# Fitting an antibody to a MarR-type protein

An aspartate on one of the target's helices is flanked by arginines from the starting antibody, a knot of charge beside a nonpolar patch. The target is a helix-turn-helix MarR-type domain-containing protein from Actinomycetes, and the binder is an antibody Fv.

Target sequence: MSSTCFQLGVAGAQITRSFSLLIQHTGLTHKQVGLLAVVDADQASSQREIASQLGVTPSLVVSLVDQLASIGAVRRTRSQTDRRVQVVEITDEGRQLLRLATDAAKKLDVELHKHLSPADLQALDRLLPALLRTSSVAASNRP

Starting antibody: VH: QVQLVESGPGRVKPSQTLSLTCTVSGDSVSSRFQRWNWIRQPAGKELEWIGRINNDGTTVYNPSLKSRVTISVDRSKNEFSLTLNSVTAADTAVYFCGRYNFFTHSEYWGQGTLVTVSS VL: AIQMTQSPSTLSASVGDRVTITCRASQDISIRLAWYQQKPGKAPKLLIYDADRLQSGVPTRFSGSGSGTEFTLTISSLQPDDFASYYCQQRGPVKTFGRGTKVEIK

Co-folded model of the target and the binder:
Amino acid sequence: MSSTCFQLGVAGAQITRSFSLLIQHTGLTHKQVGLLAVVDADQASSQREIASQLGVTPSLVVSLVDQLASIGAVRRTRSQTDRRVQVVEITDEGRQLLRLATDAAKKLDVELHKHLSPADLQALDRLLPALLRTSSVAASNRP
Amino acid sequence: QVQLVESGPGRVKPSQTLSLTCTVSGDSVSSRFQRWNWIRQPAGKELEWIGRINNDGTTVYNPSLKSRVTISVDRSKNEFSLTLNSVTAADTAVYFCGRYNFFTHSEYWGQGTLVTVSS
Amino acid sequence: AIQMTQSPSTLSASVGDRVTITCRASQDISIRLAWYQQKPGKAPKLLIYDADRLQSGVPTRFSGSGSGTEFTLTISSLQPDDFASYYCQQRGPVKTFGRGTKVEIK
Repeated sequence: MSSTCFQLGVAGAQITRSFSLLIQHTGLTHKQVGLLAVVDADQASSQREIASQLGVTPSLVVSLVDQLASIGAVRRTRSQTDRRVQVVEITDEGRQLLRLATDAAKKLDVELHKHLSPADLQALDRLLPALLRTSSVAASNRP
Repeated sequence: QVQLVESGPGRVKPSQTLSLTCTVSGDSVSSRFQRWNWIRQPAGKELEWIGRINNDGTTVYNPSLKSRVTISVDRSKNEFSLTLNSVTAADTAVYFCGRYNFFTHSEYWGQGTLVTVSS
Repeated sequence: AIQMTQSPSTLSASVGDRVTITCRASQDISIRLAWYQQKPGKAPKLLIYDADRLQSGVPTRFSGSGSGTEFTLTISSLQPDDFASYYCQQRGPVKTFGRGTKVEIK
């Protein structure tokens, strides 16, 4: 298990599982939390914009929006600047759920940091963006 | 260790174009969850948000400036830039670039650069 | 655009005082309100986001409250480091700041 690619995959899966356990009382998946965060940040985002922000397919965004709308966490409305465009808006209920999830993320960060020095944390801040650019470079090289 | 540094001319003549660049280190302008902002502050006055560019290149501008402002990104240099056309003395301010992570709510600002609009 | 009315514009206080600063939004902004501290010659520092959430590393003597159109920043016991200007910011799609409150030593 010495491959960097494989080790990162294993670490990512473990962190995602831990996060999912910490937020299980909200009834949300980690992907649903990601969607709520994007919609909360930009307010009144189109589903195409959400897909771009999350780096996922439009069909997954439609599914996530449907799931979140069914529990009252988001709603679809018409854009106030272009009424031909449907946008996704977070509700007060969705915002409360998102707060619980971000609190859980902070708790998870505390646990992760217990085994890391300040220098290790600074190294992570440098390394994570670089690793994400490598993945983006592979995607951006497509014809 | 994220750092943002504004650069550009300290003085611009009226009716000319103000151009500033924010150089980003310790993070990527393409990173998800980041919002890249320009903010300004005239001496002794309130902060004014100019606009933002998202990691996907989408921009949102303050309506009061929208007709004159452009924010762009140069991914190869890991920079984002502000262009403000047809400047007047009212555009004299300290200009800040900023990064906001909308998931963790972490926020970084440059030190600011003074731009004076004068003849 | 959403306008933010911040009061007072200037506040004289002594170390140990309880300080209260208010912001009123021209329309309902739910909890989309941040508070910033700024010292002369420095960039603003985020203190509070989402009306009442304390930013990491900010002392607990700072607190925020409110929703809708009325918001309050409270410093429970003013410290020497707290003499600065304070700004609220509404965080809709277009961001706007209040005019600021300068907290000065009495």

All structures and binding effects here come from prediction, not laboratory measurement. H: and L: mark the antibody's heavy and light chains, each numbered sequentially, and residues without a prefix belong to the target. Each mutant is built from and compared with the template, the best design so far.

## H:Phe102Val

Is H:Phe102Val likely to gain or lose affinity? It is predicted to gain, and becomes the template.

In CDR-H3, phenylalanine lies against Ala37, Val38 and Ala41. Valine keeps the alanine contacts, while H:Phe33 now reaches Gly34 and Val38. A smaller nonpolar side chain may suit this patch by leaving room for its neighbor.

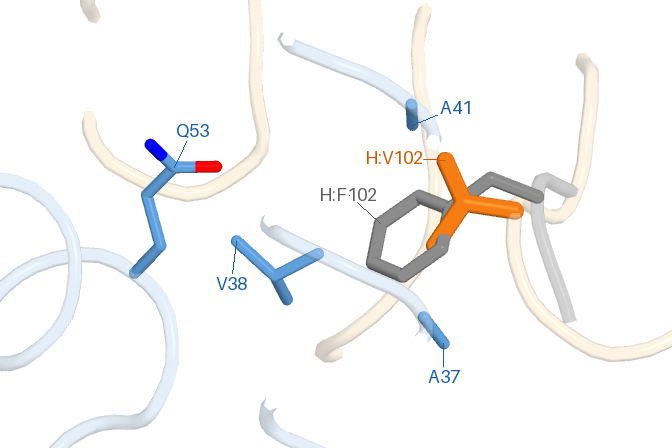
H:Phe102Val near Ala37, Val38 and Ala41, with the old side chain gray, the new one orange and target residues blue. Only one of the repeated predictions is pictured each time, with dashes for its possible hydrogen bonds; only those that persist from model to model count as bonds in the text.

## H:Phe103Leu

Does H:Phe103Leu improve on the template? No, its predicted binding is on par, so the template stays.

This CDR-H3 ring nestles among Val33, Ala37, Leu98, Thr102 and Ala105. Leucine retains the alanines and makes a backbone hydrogen bond with Thr102. It covers less surface, but is apparently large and hydrophobic enough.

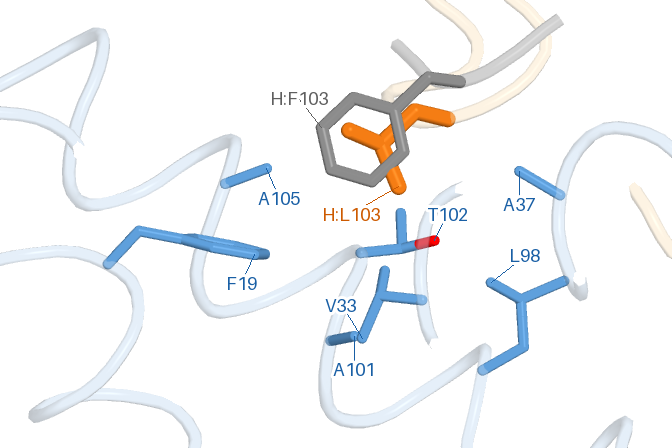
H:Phe103Leu among Val33, Ala37, Leu98, Thr102 and Ala105.

## H:Ser28Asp and L:Ser56Gly

How do H:Ser28Asp and L:Ser56Gly affect affinity? No discernible effect is predicted, and neither is kept.

In CDR-H1, serine only grazes Pro129 and Arg133, whereas aspartate forms a salt bridge with Arg133. L:56 has no lasting contact either way. Water may compete with the new bridge, or packing lost elsewhere may offset it.

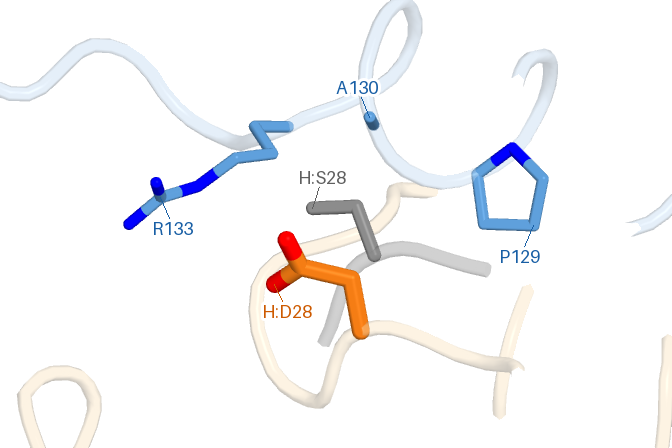
H:Ser28Asp near Pro129 and Arg133.

## H:Phe103His

Should we expect H:Phe103His to gain or lose affinity? It is predicted to lose heavily, and is dropped.

Histidine gives up phenylalanine's packing from Val33 to Ala105 and merely brushes Ala37. Its ring is polar, and since leucine is tolerated, hydrophobicity seems to matter more here than ring shape.

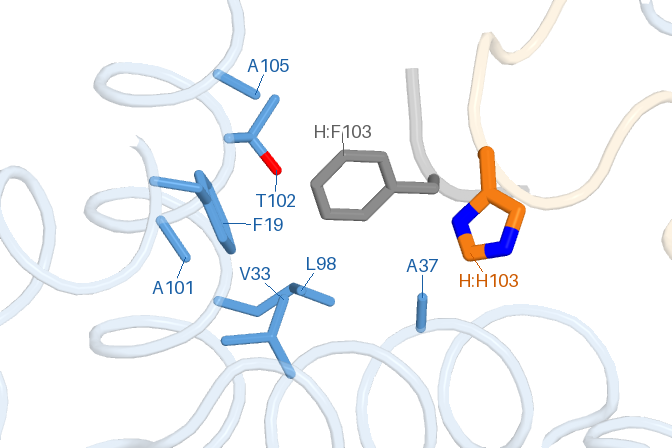
H:Phe103His among Val33, Ala37, Leu98 and Ala105.

## H:Arg32Tyr and L:Pro93Leu

Do H:Arg32Tyr and L:Pro93Leu make a better binder? No, they are level with the template in the prediction, and it stands.

Tyrosine in CDR-H1 keeps arginine's packing against Leu54 but loses the hydrogen bond to its backbone. In CDR-L3, leucine trades proline's contact with Gln43 for one with Asp42. The original contacts appear replaceable.

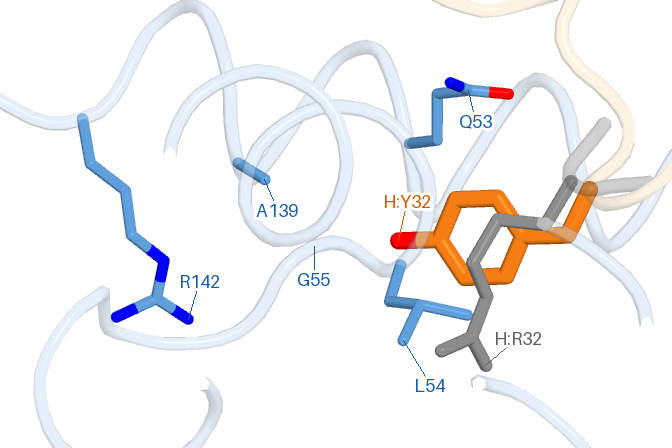
H:Arg32Tyr beside Gln53, Leu54 and Gly55.

## L:Arg53Lys

What does L:Arg53Lys do to affinity? Predicted affinity falls sharply, so arginine stays.

Both side chains, in CDR-L2, lie against the like-charged Arg99 and form a salt bridge with Asp103, so these contacts do not explain the drop. Farther away, H:Phe33 loses Gly34 and H:Phe103 loses Val33. Arginine's flat, broad tip may hold an arrangement that lysine cannot.

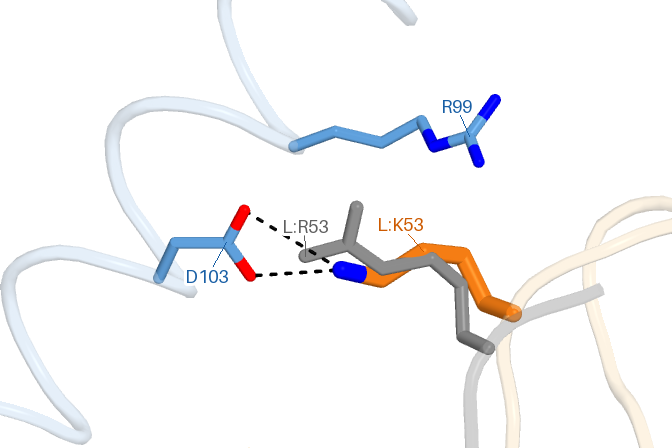
L:Arg53Lys beside Arg99 and Asp103.

## H:Asp56Gly and L:Gly92Asp

Would H:Asp56Gly with L:Gly92Asp raise or lower affinity? Probably neither: predicted affinity holds, and the template is unchanged.

Glycine in CDR-H2 gives up aspartate's hydrogen bond and packing with Ser52. In CDR-L3, L:92 only skims Gln43 before and after. The Ser52 bond seems to contribute little.

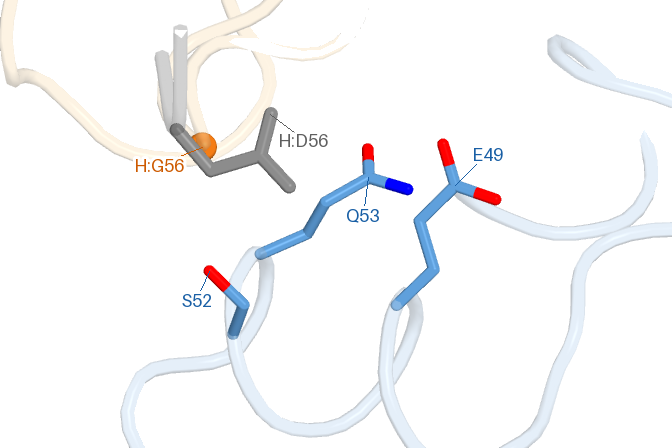
H:Asp56Gly near Glu49, Ser52 and Gln53.

## H:Asp27Lys and L:Gly92Asp

Is H:Asp27Lys with L:Gly92Asp an advance? No, modelled binding is about the same, and neither is adopted.

In CDR-H1, aspartate sits at the fringe of Asp125 and Pro129, and lysine only glances off Pro129. L:92 again stays marginal to Gln43. Reversing a charge probably matters little without a close partner.

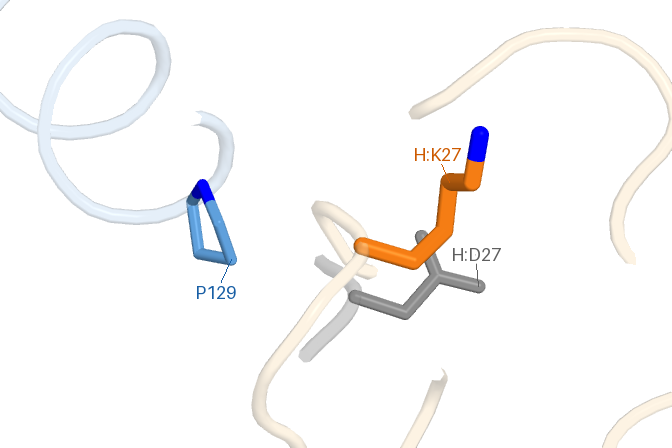
H:Asp27Lys near Pro129.

## H:Asn54Arg and L:Ile31Met

How does affinity respond to H:Asn54Arg and L:Ile31Met? It is predicted to increase, and both enter the template.

In CDR-H2, asparagine hardly reaches Asp42 and Gln53. The longer, positive arginine forms salt bridges with Asp42 and Glu49 and rests against Gln53. In CDR-L1, methionine loosens isoleucine's contact with Arg95. The new bridges are the plausible cause, though neither substitution is tested alone.

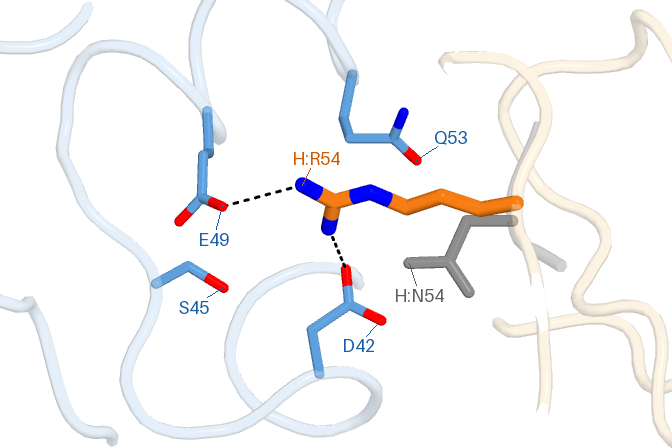
H:Asn54Arg with Asp42, Glu49 and Gln53.

## H:Phe103Arg and L:Ser30Pro

Are H:Phe103Arg and L:Ser30Pro likely to strengthen or weaken binding? The prediction is much weaker binding, and both are discarded.

In this template phenylalanine lies against Gly34 and Ala37, and arginine keeps only Ala37. Proline removes a CDR-L1 hydrogen bond to Asp92. A charge on nonpolar surface is probably costly, but proline may share the blame.

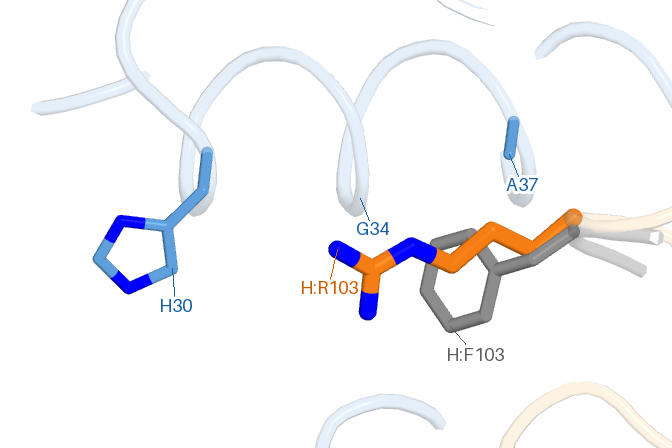
H:Phe103Arg near His30, Gly34 and Ala37.

## H:Phe103His and L:Tyr49His

Do H:Phe103His and L:Tyr49His improve on the template? No, they are a large predicted step backward and are set aside.

The contacts of H:103 with Gly34 and Ala37 become faint, and the framework position L:49 loses its hydrogen bond to Lys106. H:Phe103His alone is damaging in the earlier template, so this mutant says little about the tyrosine's own worth.

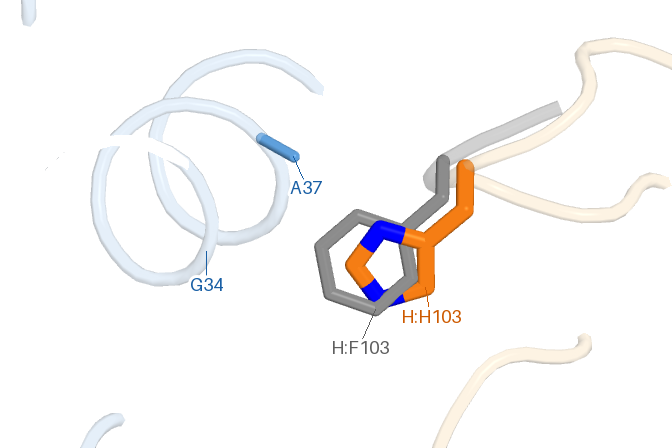
H:Phe103His near Gly34 and Ala37.

## L:Asp52Glu and L:Arg53Leu

What effect do L:Asp52Glu and L:Arg53Leu have on affinity? Computed affinity decreases, so the template stays.

In CDR-L2, glutamate preserves aspartate's salt bridge with Arg99. Leucine still lies against Arg99 and removes the like-charge pairing, but cannot bridge to Asp103. That loss may contribute, although lysine shows that keeping the bridge is not enough.

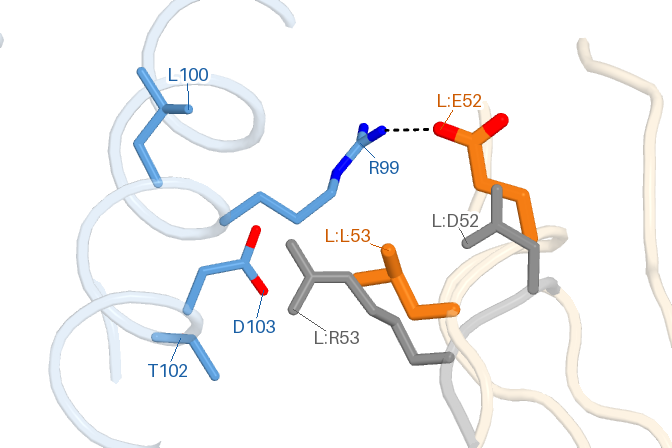
L:Asp52Glu and L:Arg53Leu near Arg99 and Asp103.

## H:Ser28Thr and L:Gly92Thr

Will H:Ser28Thr with L:Gly92Thr gain or lose affinity? Likely neither, according to the prediction, and neither is retained.

Threonine at H:28 loses serine's contact with Arg133, while L:92 remains barely within reach of Gln43. Both positions look peripheral. The bridge from H:Arg54 to Glu49 also disappears, suggesting that it is not essential.

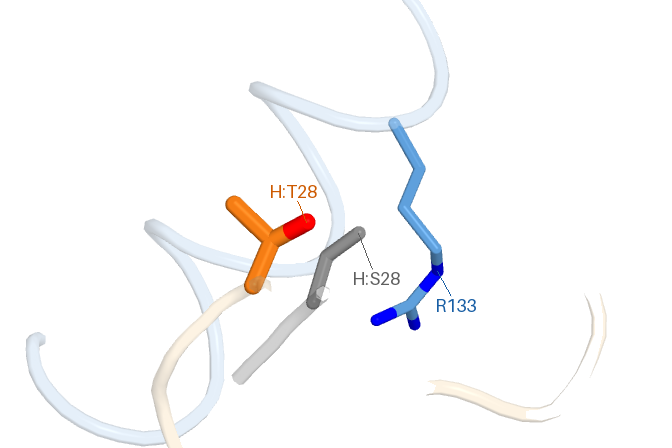
H:Ser28Thr near Arg133.

## H:Phe33Asn and L:Arg53Gln

Is H:Phe33Asn with L:Arg53Gln better than the template? No, predicted binding slips, and both are left behind.

The small, polar asparagine in CDR-H1 abandons phenylalanine's contact with Val38. Neutral glutamine stays against Arg99 but loses the Asp103 salt bridge. Either substitution could account for the decline.

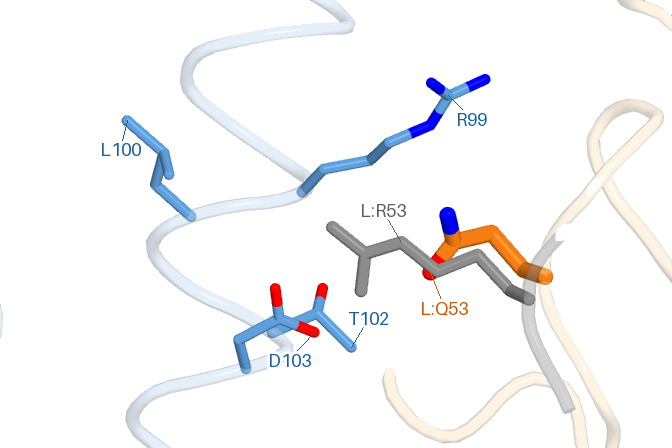
L:Arg53Gln near Arg99 and Asp103.

## L:Pro93Leu and L:Lys95Arg

How do L:Pro93Leu and L:Lys95Arg change affinity? There is no clear predicted change, so the template stands.

Leucine exchanges proline's packing against Gln43 for glancing contact with Asp42 and Gln43. Arginine loses lysine's faint touch on Gln43. This stretch of CDR-L3 seems to bear little load.

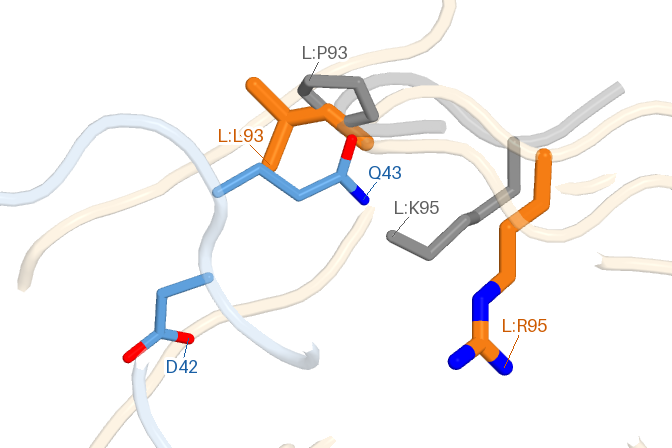
L:Pro93Leu and L:Lys95Arg near Asp42 and Gln43.

## H:Asn101Glu and L:Gln55Glu

Are H:Asn101Glu and L:Gln55Glu likely to gain or lose affinity? They are predicted to gain, and both join the template.

Neither original residue holds a lasting target contact. Glutamate at L:55, in CDR-L2, now forms a salt bridge with Lys106. H:Glu101 makes no steady contact, but its CDR-H3 neighbors gain packing: H:Val102 against Ala37 and Val38, and H:Phe103 against Phe19. The new charge pair, a better-seated loop or both could be responsible.

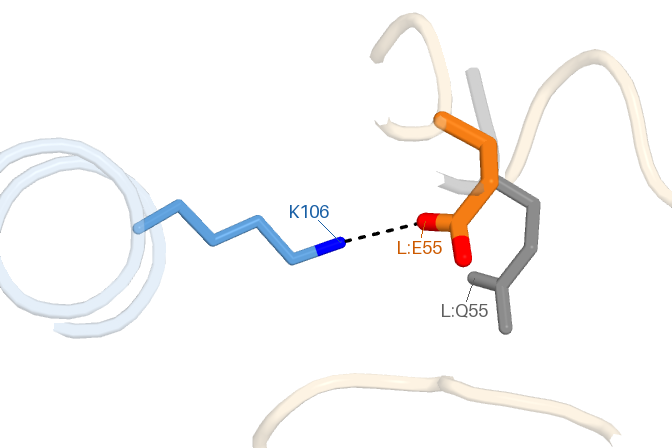
L:Gln55Glu beside Lys106.

## H:Phe103Val and L:Arg32Glu

Do H:Phe103Val and L:Arg32Glu improve on the template? No, they are a predicted setback, and neither is kept.

Phenylalanine here fills a pocket lined by Phe19, Val33, Ala37, Leu98, Ala101, Thr102 and Ala105. Valine retains only the backbone hydrogen bond with Thr102, perhaps because it is too short. In CDR-L1, glutamate gains a salt bridge with Arg95, but replaces arginine's salt bridge and backbone hydrogen bond to Asp40 with a like-charge encounter. The two effects cannot be separated.

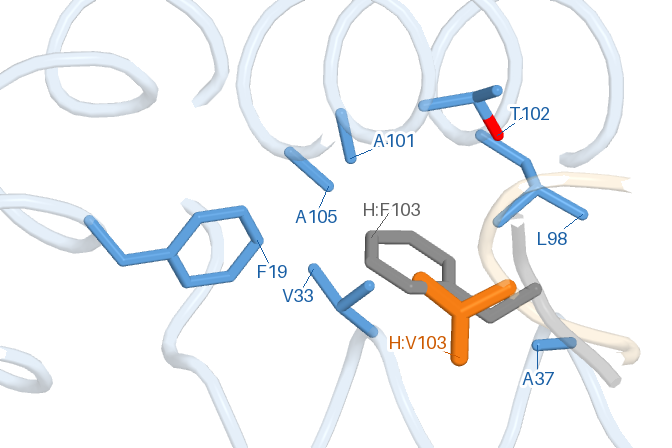
H:Phe103Val among Phe19, Val33, Ala37, Leu98 and Ala105.

## The resulting design

The best design carries H:Asn54Arg, H:Asn101Glu, H:Phe102Val, L:Ile31Met and L:Gln55Glu. It is predicted to bind far better than the starting antibody, with a confidently modelled interface.

Final sequence: VH: QVQLVESGPGRVKPSQTLSLTCTVSGDSVSSRFQRWNWIRQPAGKELEWIGRIRNDGTTVYNPSLKSRVTISVDRSKNEFSLTLNSVTAADTAVYFCGRYEVFTHSEYWGQGTLVTVSS VL: AIQMTQSPSTLSASVGDRVTITCRASQDISMRLAWYQQKPGKAPKLLIYDADRLESGVPTRFSGSGSGTEFTLTISSLQPDDFASYYCQQRGPVKTFGRGTKVEIK

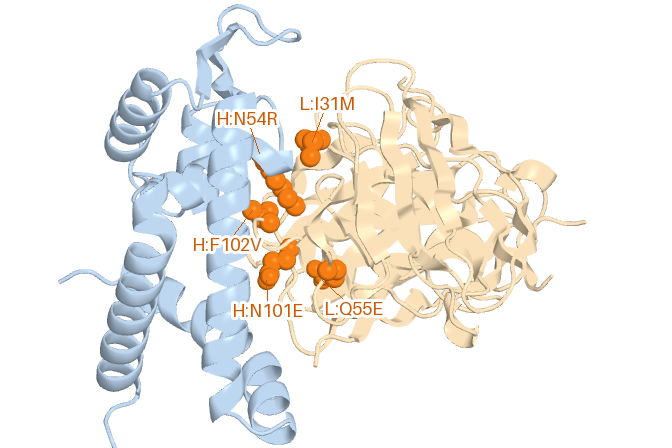
The final complex, with the target pale blue, the binder pale orange and side chains that differ from the start as orange spheres.

## What this target wants

The predictions favor a nonpolar center. H:103 needs a sizable hydrophobic side chain, phenylalanine or leucine, for the pocket around Ala37, Leu98 and Ala105. Beside it, H:102 does better with a compact valine, and H:Phe33 helps cover Val38.

Around that center, they favor complementary charges. Arginines at H:35, H:52 and H:54 meet Asp42, L:Arg32 meets Asp40, and L:Arg53 meets Asp103. Acidic side chains at L:50, L:52 and L:55 answer Arg95, Arg99 and Lys106, though most of these pairings are not tested individually.

Substitutions tried at H:27, H:28, H:32, H:56, L:92 and L:93 make little predicted difference. The changes to avoid are polar or charged residues at H:103 and replacing the arginine at L:53, even with lysine.